# Editing a minibinder against a DUF2141 domain

The target was a DUF2141 domain-containing protein from Flammeovirgaceae.

Target sequence: MKHIILGILFLANCAFLRIPNHPDKNELQLVIKDIKQHSGKIMIAVYNQEETYLDVIYKAITSPVDADVLNINIPDLPAGFYVISIFHDVNDNNELDTNFIGIPKEPFGFSNNVLGKFGPPSFSKAKVEVGPDKKTIVIDLR

Starting binder sequence: QSSFAEAFGGFLGHKNWVAYSLKKLKEMADKIKEMIKSGEASIEEIIKEIKLFIKSIKEYIEWVEFLDELASDQ

Co-folded model of the target and the binder:
């Protein structure tokens, strides 16, 4: 009886310790190309849901510009689908600079290098899958 | 994070970039009309605003052409 009770407590502790891997340990490698100016920073918005796409940023990242191509690792991503939106904040003012009619003066891009007809791409067209196998995606600044 | 959300929530979050910029052009035209109608603006101020409007029309045309080119490249 005493050994059975100890075995049950041990098995319960082992089962607790064998909880599945942390699903938020996945990562995404982002390669940003066509950087035309070596100043300021890249601002990166990660969207994790179609329902909140363009409204609620899941993860916000900045990276200084010091080359024509940047490699940026985005860590701690639960398995799922994501859209990445970027722009180059050339003058380091934390804004996407525009002219008087709201046309951007700083380059931008989306995952899969897609756009909508006259607007941002749909979540469906721009989404990338993140899972246990690390993925590398390329975004061209336009 | 609120400044980050504002940076991405403006232009990049707008569903129709062409319509957004066209609305701004219309607002500029309405401003010029009001400056002339009111008579309170100097001729110099009106001419400056008309020059800015002409420049903005050129930029709008280039913008629409740029977006059309990007859509064709997909």
């Amino acid at each position: 009886m005493k050994h059975i009770i100890l075995g049950i407590l041990f098995l319960a502790n082992c089962a607790f310790l064998r909880i599945p891997n942390h699903p938020d340990k996945n990562e995404l490698q982002l390669v940003i190309k066509d950087i035309k100016q070596h100043s300021g920073k890249i601002m990166i918005a990660v969207y994790n849901q179609e329902e909140t796409y363009l409204d609620v940023i899941y993860k916000a990242i900045t990276s200084p510009v010091d080359a024509d191509v940047l490699n940026i690792n985005i860590p701690d991503l639960p398995a799922g689908f994501y859209v990445i939106s970027i722009f180059h904040d050339v003058n380091d003012n934390n804004e996407l600079d525009t002219n008087f009619i709201g046309i951007p003066k700083e380059p931008f891009g989306f995952s899969n290098n897609v756009l909508g007809k006259f607007g941002p791409p749909s979540f469906s067209k721009a989404k990338v899958e993140v899972g246990p196998d690390k993925k590398t995606i390329v975004i061209d600044l336009r | 994070q609120s400044s980050f959300a504002e940076a991405f929530g403006g232009f990049l979050g707008h569903k129709n970039w062409v319509a957004y910029s066209l609305k701004k052009l219309k607002e500029m035209a309405d401003k010029i009309k009001e400056m002339i109608k009111s008579g309170e603006a100097s001729i110099e101020e009106i001419i400056k605003e008309i020059k800015l409007f002409i420049k903005s029309i050129k930029e709008y045309i280039e913008w629409v052409e740029f977006l059309d080119e990007l859509a064709s490249d997909q």

All structures here were computed rather than measured, and every statement about binding is a prediction drawn from those models.

## Trial 1: Y20N and L52K

The binder's Tyr20, in helix 2, lay against target Gly102, and its Leu52, in helix 3, against target Phe100. Replacing both was predicted to be neutral, so the starting design remained the baseline. Asn20 found no lasting partner, while Lys52 still reached Phe100, suggesting that neither original side chain was essential.

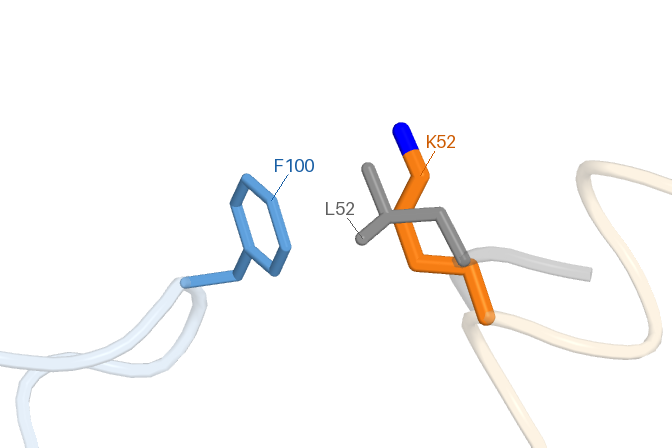
L52K beside target Phe100, with the old side chain in gray, the new one in orange and the target in blue. Here and below, any dashes link polar atoms that lie close in one sampled model; some don't hold up in repeat predictions, and the text doesn't count them.

## Trial 2: V18I

Val18, in binder helix 2, rested on target Phe118. With isoleucine there, computed binding was essentially unchanged, and the edit was dropped. Ile18 met the same ring, but the binder's Trp17 and Leu67 lost touch with it, so the extra carbon apparently bought no net packing.

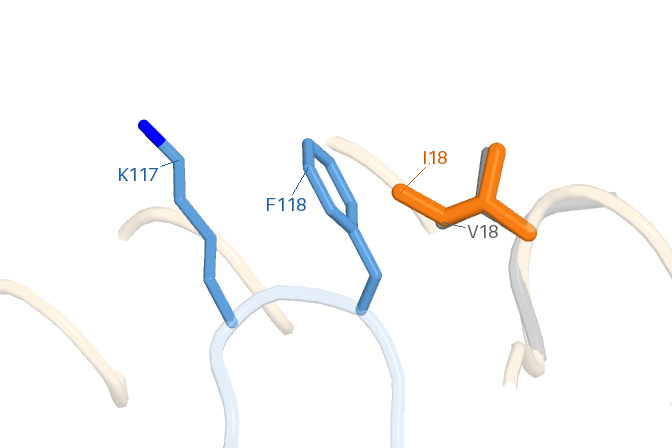
V18I with target Lys117 and Phe118.

## Trial 3: K24H

Further along helix 2, Lys24 leaned on target Ile101. Histidine was predicted to make little difference and was not kept. It too touched Ile101, which suggests that this contact needed some side-chain surface more than it needed lysine's charge.

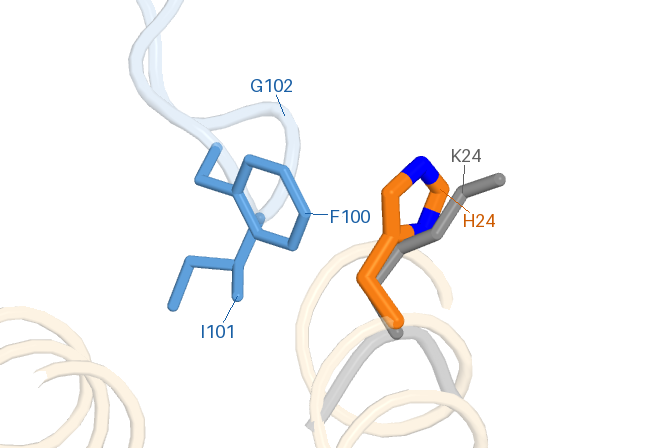
K24H with target Phe100, Ile101 and Gly102.

## Trial 4: A5E

Ala5, in binder helix 1, only grazed target Ile57. The glutamate variant was expected to bind about as well, and alanine stayed. Glu5 made fuller contact with Ile57 but formed no salt bridge, perhaps explaining the lack of gain.

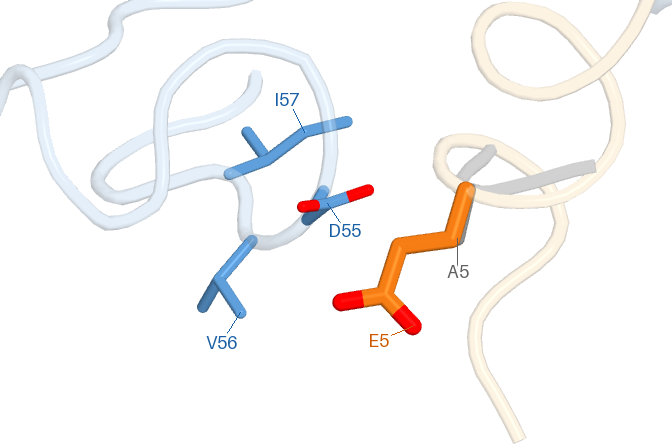
A5E with target Asp55, Val56 and Ile57.

## Trial 5: L12F

Leu12, in helix 1, sat among the target's Phe87, Leu96, Phe108 and Phe110. Computed binding went up with phenylalanine, and this design became the baseline. Phe12 kept the same partners, so its larger ring probably filled this aromatic patch more completely. Elsewhere, binder Val18 gained a backbone hydrogen bond to target Phe118, although Trp17 and Leu67 of the binder stopped packing against that residue.

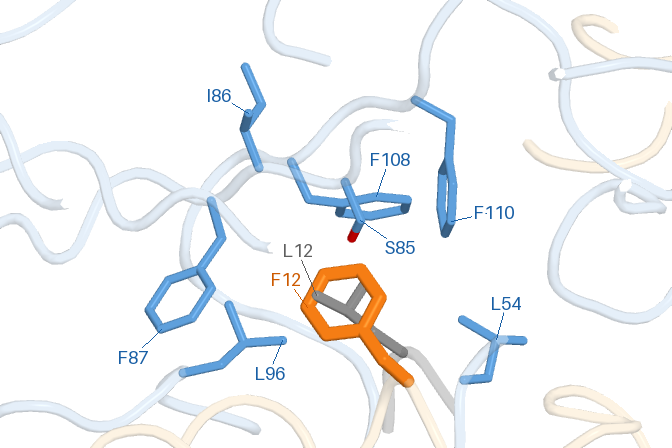
L12F among target residues including Phe87, Leu96, Phe108 and Phe110.

## Trial 6: M28F

Met28, in helix 2, just brushed target Ile101. Phenylalanine was predicted to be neutral here and was set aside. The ring made no consistent contact with the target, so its added hydrophobic surface presumably went unused.

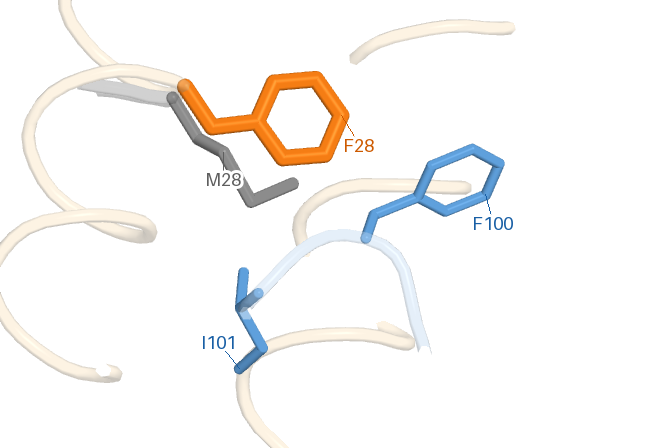
M28F near target Phe100 and Ile101.

## Trial 7: L70N

Near the end of helix 3, Leu70 lay against target Leu115 and Arg142. Asparagine left computed binding about level, and the baseline stood. Asn70 gave up Leu115 but hydrogen-bonded to Arg142, while binder Phe66 picked up Leu115. These changes may have offset one another.

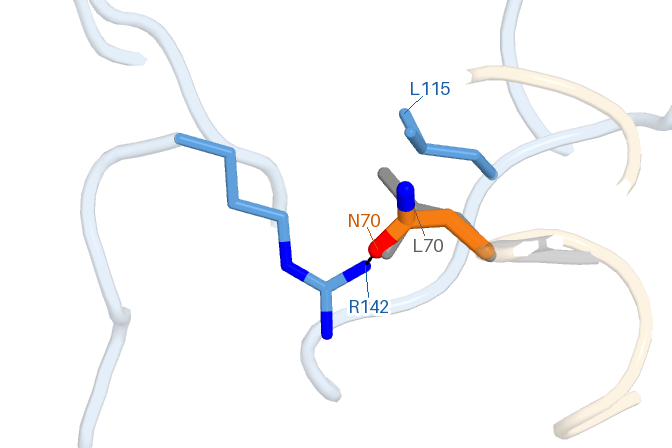
L70N with target Leu115 and Arg142.

## Trial 8: V18I and E59T

Binder Val18 held target Phe118 through packing and a backbone hydrogen bond, while Glu59, in helix 3, hydrogen-bonded to target Asn99. The double edit was predicted to be deleterious and was discarded. Ile18 kept the packing without the bond, and Thr59 scarcely reached target Asn99 and Ile103. Losing both bonds may have mattered. V18I alone had been neutral, but on an earlier baseline, so the cost cannot be assigned to threonine alone.

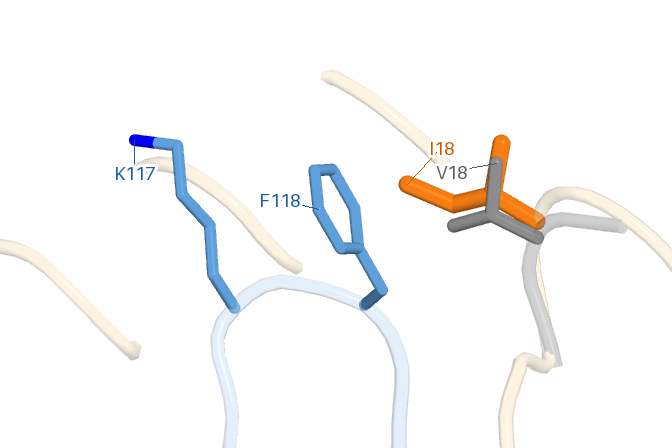
V18I beside target Lys117 and Phe118.

## Trial 9: E59Q and F66Y

Both edits fell in helix 3, where Glu59 bonded to target Asn99 and Phe66 rested against target Arg142. Computed binding hardly moved, and neither was retained. Gln59 preserved the hydrogen bond without a charge, and Tyr66 exchanged packing for a hydrogen bond to the Arg142 backbone, apparently an even trade.

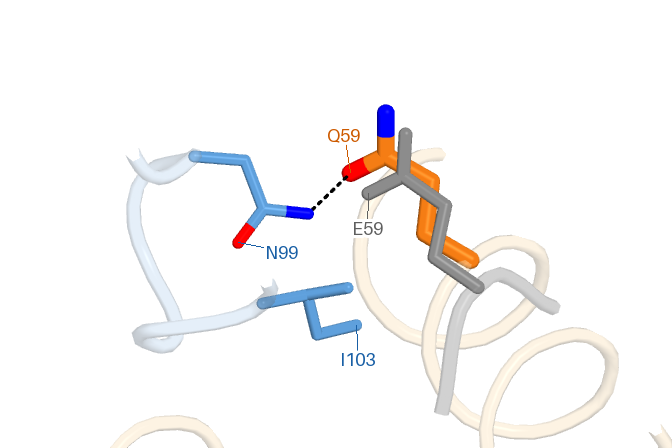
E59Q with target Asn99 and Ile103.

## Trial 10: F12A and V18N

Binder Phe12 occupied the patch formed by target Phe87, Leu96, Phe108 and Phe110, and binder Val18 lay on target Phe118. The variant was expected to be a much weaker binder and was rejected. Ala12 lost that whole patch, and Asn18 kept only the backbone hydrogen bond. Emptying the aromatic site seems a likely cause, given trial 5, but the lost valine packing may also have contributed.

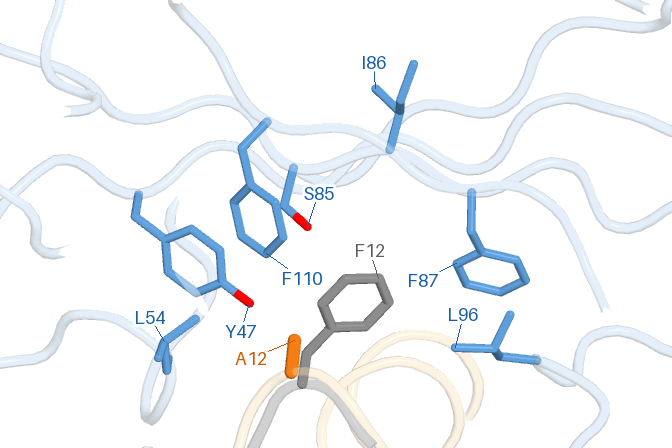
F12A with target residues including Tyr47, Leu54, Phe87, Leu96 and Phe110.

## Trial 11: A7W and W63L

Ala7, in helix 1, touched target Met43 and Phe87, while Trp63, in helix 3, spanned target Ile103, Pro104 and Phe108. Computed binding fell sharply, and the baseline stayed. Trp7 extended to target Asn94 and Glu95, but Leu63 retained only Ile103, and binder Phe11 lost target Leu96 and Phe108. Crowding at position 7, a gap at position 63, or both could have loosened the hydrophobic interface.

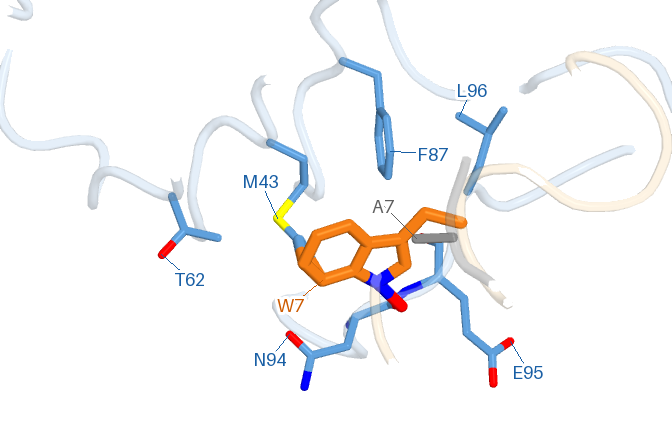
A7W with target residues including Met43, Phe87, Asn94 and Glu95.

## Trial 12: A7D

This edit changed binder Ala7 alone, where its methyl group met target Met43 and Phe87. Aspartate was predicted to be deleterious and was not adopted. Asp7 kept Phe87, lost Met43 and came up against target Glu95. A carboxylate beside both a hydrophobic surface and another acid was probably a poor fit.

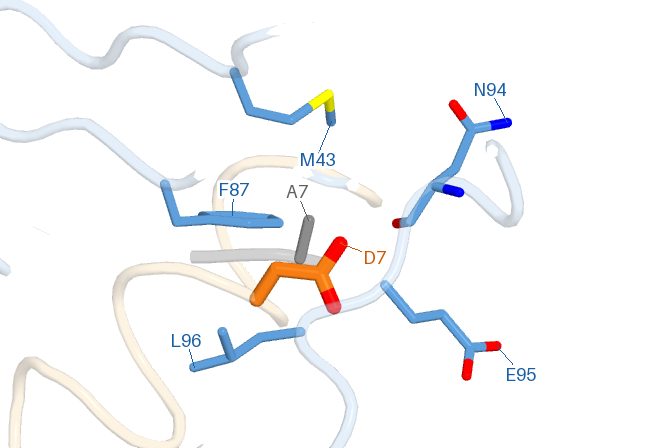
A7D with target Met43, Phe87, Asn94, Glu95 and Leu96.

## Trial 13: E59D

Binder Glu59, the hydrogen-bond partner of target Asn99, was shortened by one carbon. The predicted effect was neutral, and glutamate remained. Asp59 made only glancing contact with target Asn99 and Ile103. The hydrogen bond therefore looked dispensable, and its loss alone is unlikely to explain trial 8.

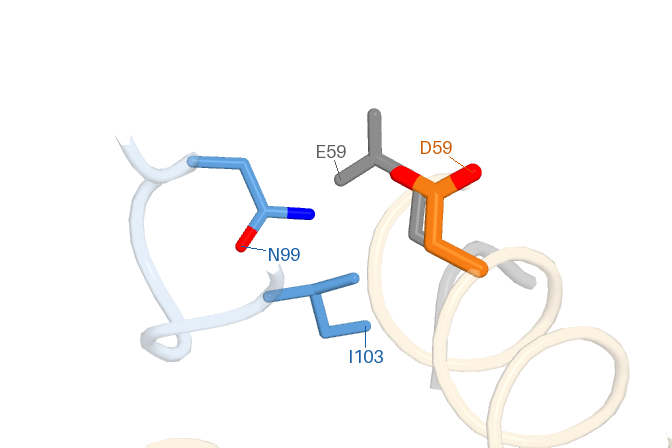
E59D with target Asn99 and Ile103.

## Trial 14: W17A

Trp17, in helix 2, nestled among target Phe108, Phe110, Leu115, Gly119 and Pro120, with a backbone hydrogen bond to target Phe118. The alanine variant was expected to be a weaker binder, so tryptophan stayed. The backbone bond survived, but the side-chain packing vanished. Binder Phe11 picked up Phe110, Gly119 and Pro120, evidently without making up for the indole.

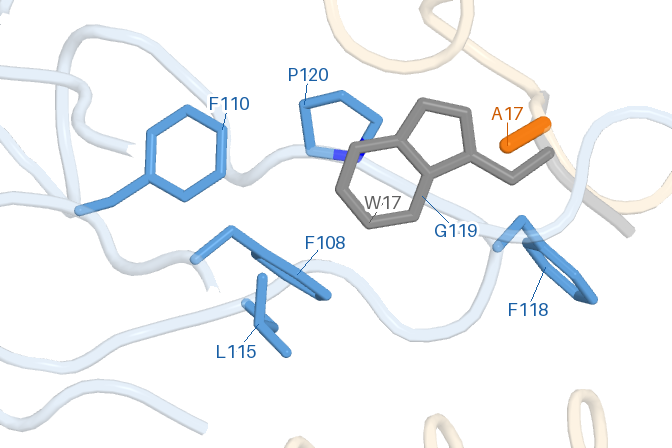
W17A with target Phe108, Phe110, Leu115, Phe118, Gly119 and Pro120.

## Trial 15: L52F and L70E

In this baseline, binder Leu52 had no stable contact with the target, while binder Leu70 touched target Leu115 and Arg142. Together the edits were predicted to be beneficial, and both entered the baseline. Phe52 reached target Phe100, Glu70 kept leucine's partners while adding a salt bridge to Arg142, and binder Phe66 gained Leu115. The aromatic contact and the charge pair were both plausible contributors, and this trial did not separate them.

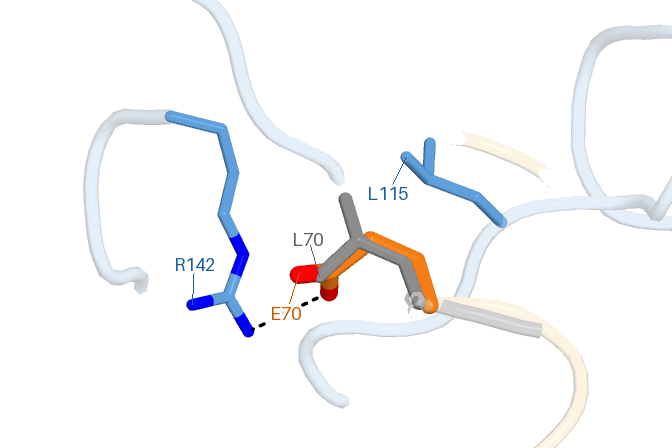
L70E with target Leu115 and Arg142.

## Trial 16: F8L and E70Y

Phe8, in helix 1, covered target Met43, Ile44, Ala45, Ile57, Ser85 and Phe87, mostly strand residues, and binder Glu70 paired with target Arg142. Computed binding went down, and both edits were dropped. Leu8 lost Met43, Ile44 and Ser85, while Tyr70 replaced the salt bridge with a hydrogen bond. Poorer coverage of the strands is a reasonable explanation, though neither edit was tested alone.

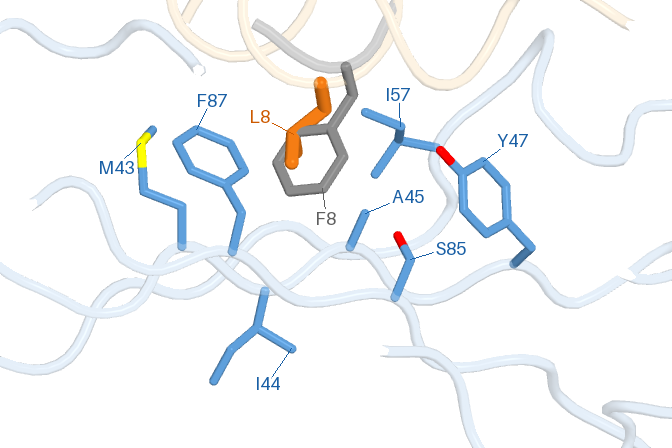
F8L with target residues including Met43, Ile44, Ala45, Ile57, Ser85 and Phe87.

## Trial 17: D68E and E70K

In helix 3, Asp68 skimmed target Lys117, and Glu70 formed its salt bridge with target Arg142. The variant was expected to bind much like the baseline, which was kept. Glu68 had no regular partner, and Lys70 still lay against target Leu115 and Arg142 despite the like charges. This suggests that the salt bridge mattered little, and points indirectly to Phe52 in trial 15.

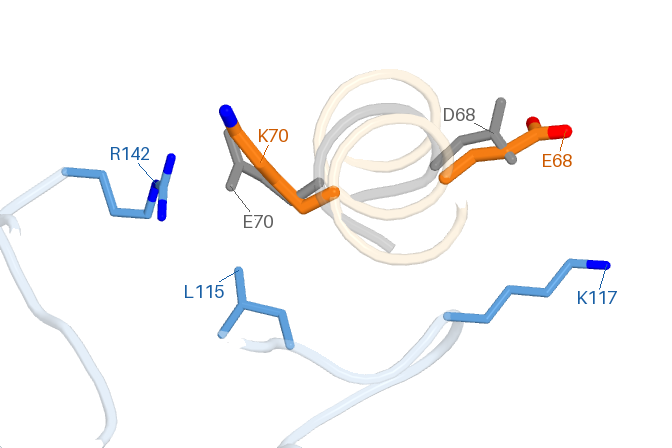
E70K and D68E with target Leu115, Lys117 and Arg142.

## Trial 18: L25A and M28S

In helix 2, Leu25 contacted target Ile101, and Met28 by now rested on target Phe100. Shortening both was predicted to be strongly deleterious, and neither edit was kept. Ala25 and Ser28 hardly reached those partners. The pair probably uncovered this hydrophobic target loop and may also have loosened the binder's own helical packing.

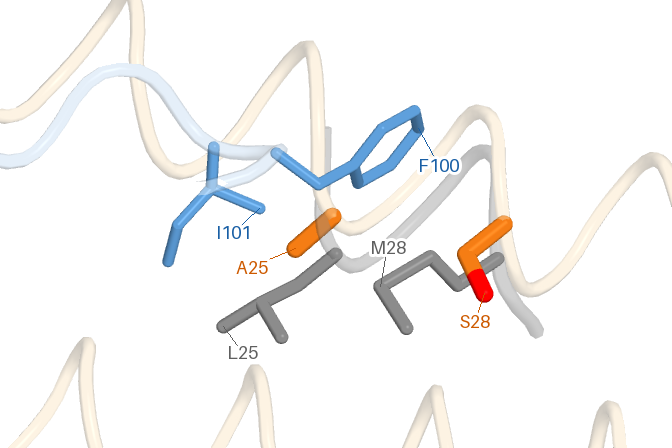
M28S and L25A with target Phe100 and Ile101.

## The final design: L12F, L52F and L70E

The best design was the baseline set in trial 15. It was expected to be a much stronger binder than the start, and its interface was modelled with confidence.

Final binder sequence: QSSFAEAFGGFFGHKNWVAYSLKKLKEMADKIKEMIKSGEASIEEIIKEIKFFIKSIKEYIEWVEFLDEEASDQ

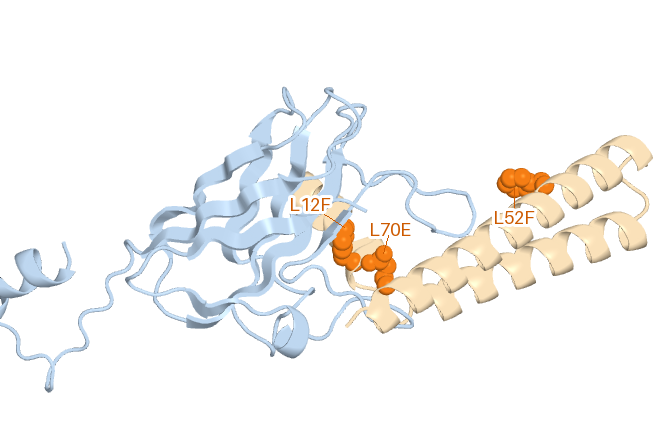
The final complex, with the target in pale blue, the binder in pale orange and the side chains changed by L12F, L52F and L70E as orange spheres.

## What this target wants from a binder

The predictions favor large hydrophobic side chains over the target's strands. The clearest cases are binder Phe12, against target Phe87, Leu96, Phe108 and Phe110, and binder Trp17, reaching from that patch to target Pro120. Paired edits also support keeping the binder's Phe8 and Trp63. Around target Phe100 and Ile101, they favor hydrophobic cover from binder Leu25, Met28 and Phe52, again on the evidence of paired edits.

Individual polar side-chain contacts appeared to matter less. Binder position 70 tolerated asparagine, glutamate and lysine, and position 59 tolerated glutamine and aspartate. The predictions favor keeping alanine at binder position 7 and argue against an acid there, against shrinking the hydrophobic anchors, and against expecting gains from bulk that does not reach the target.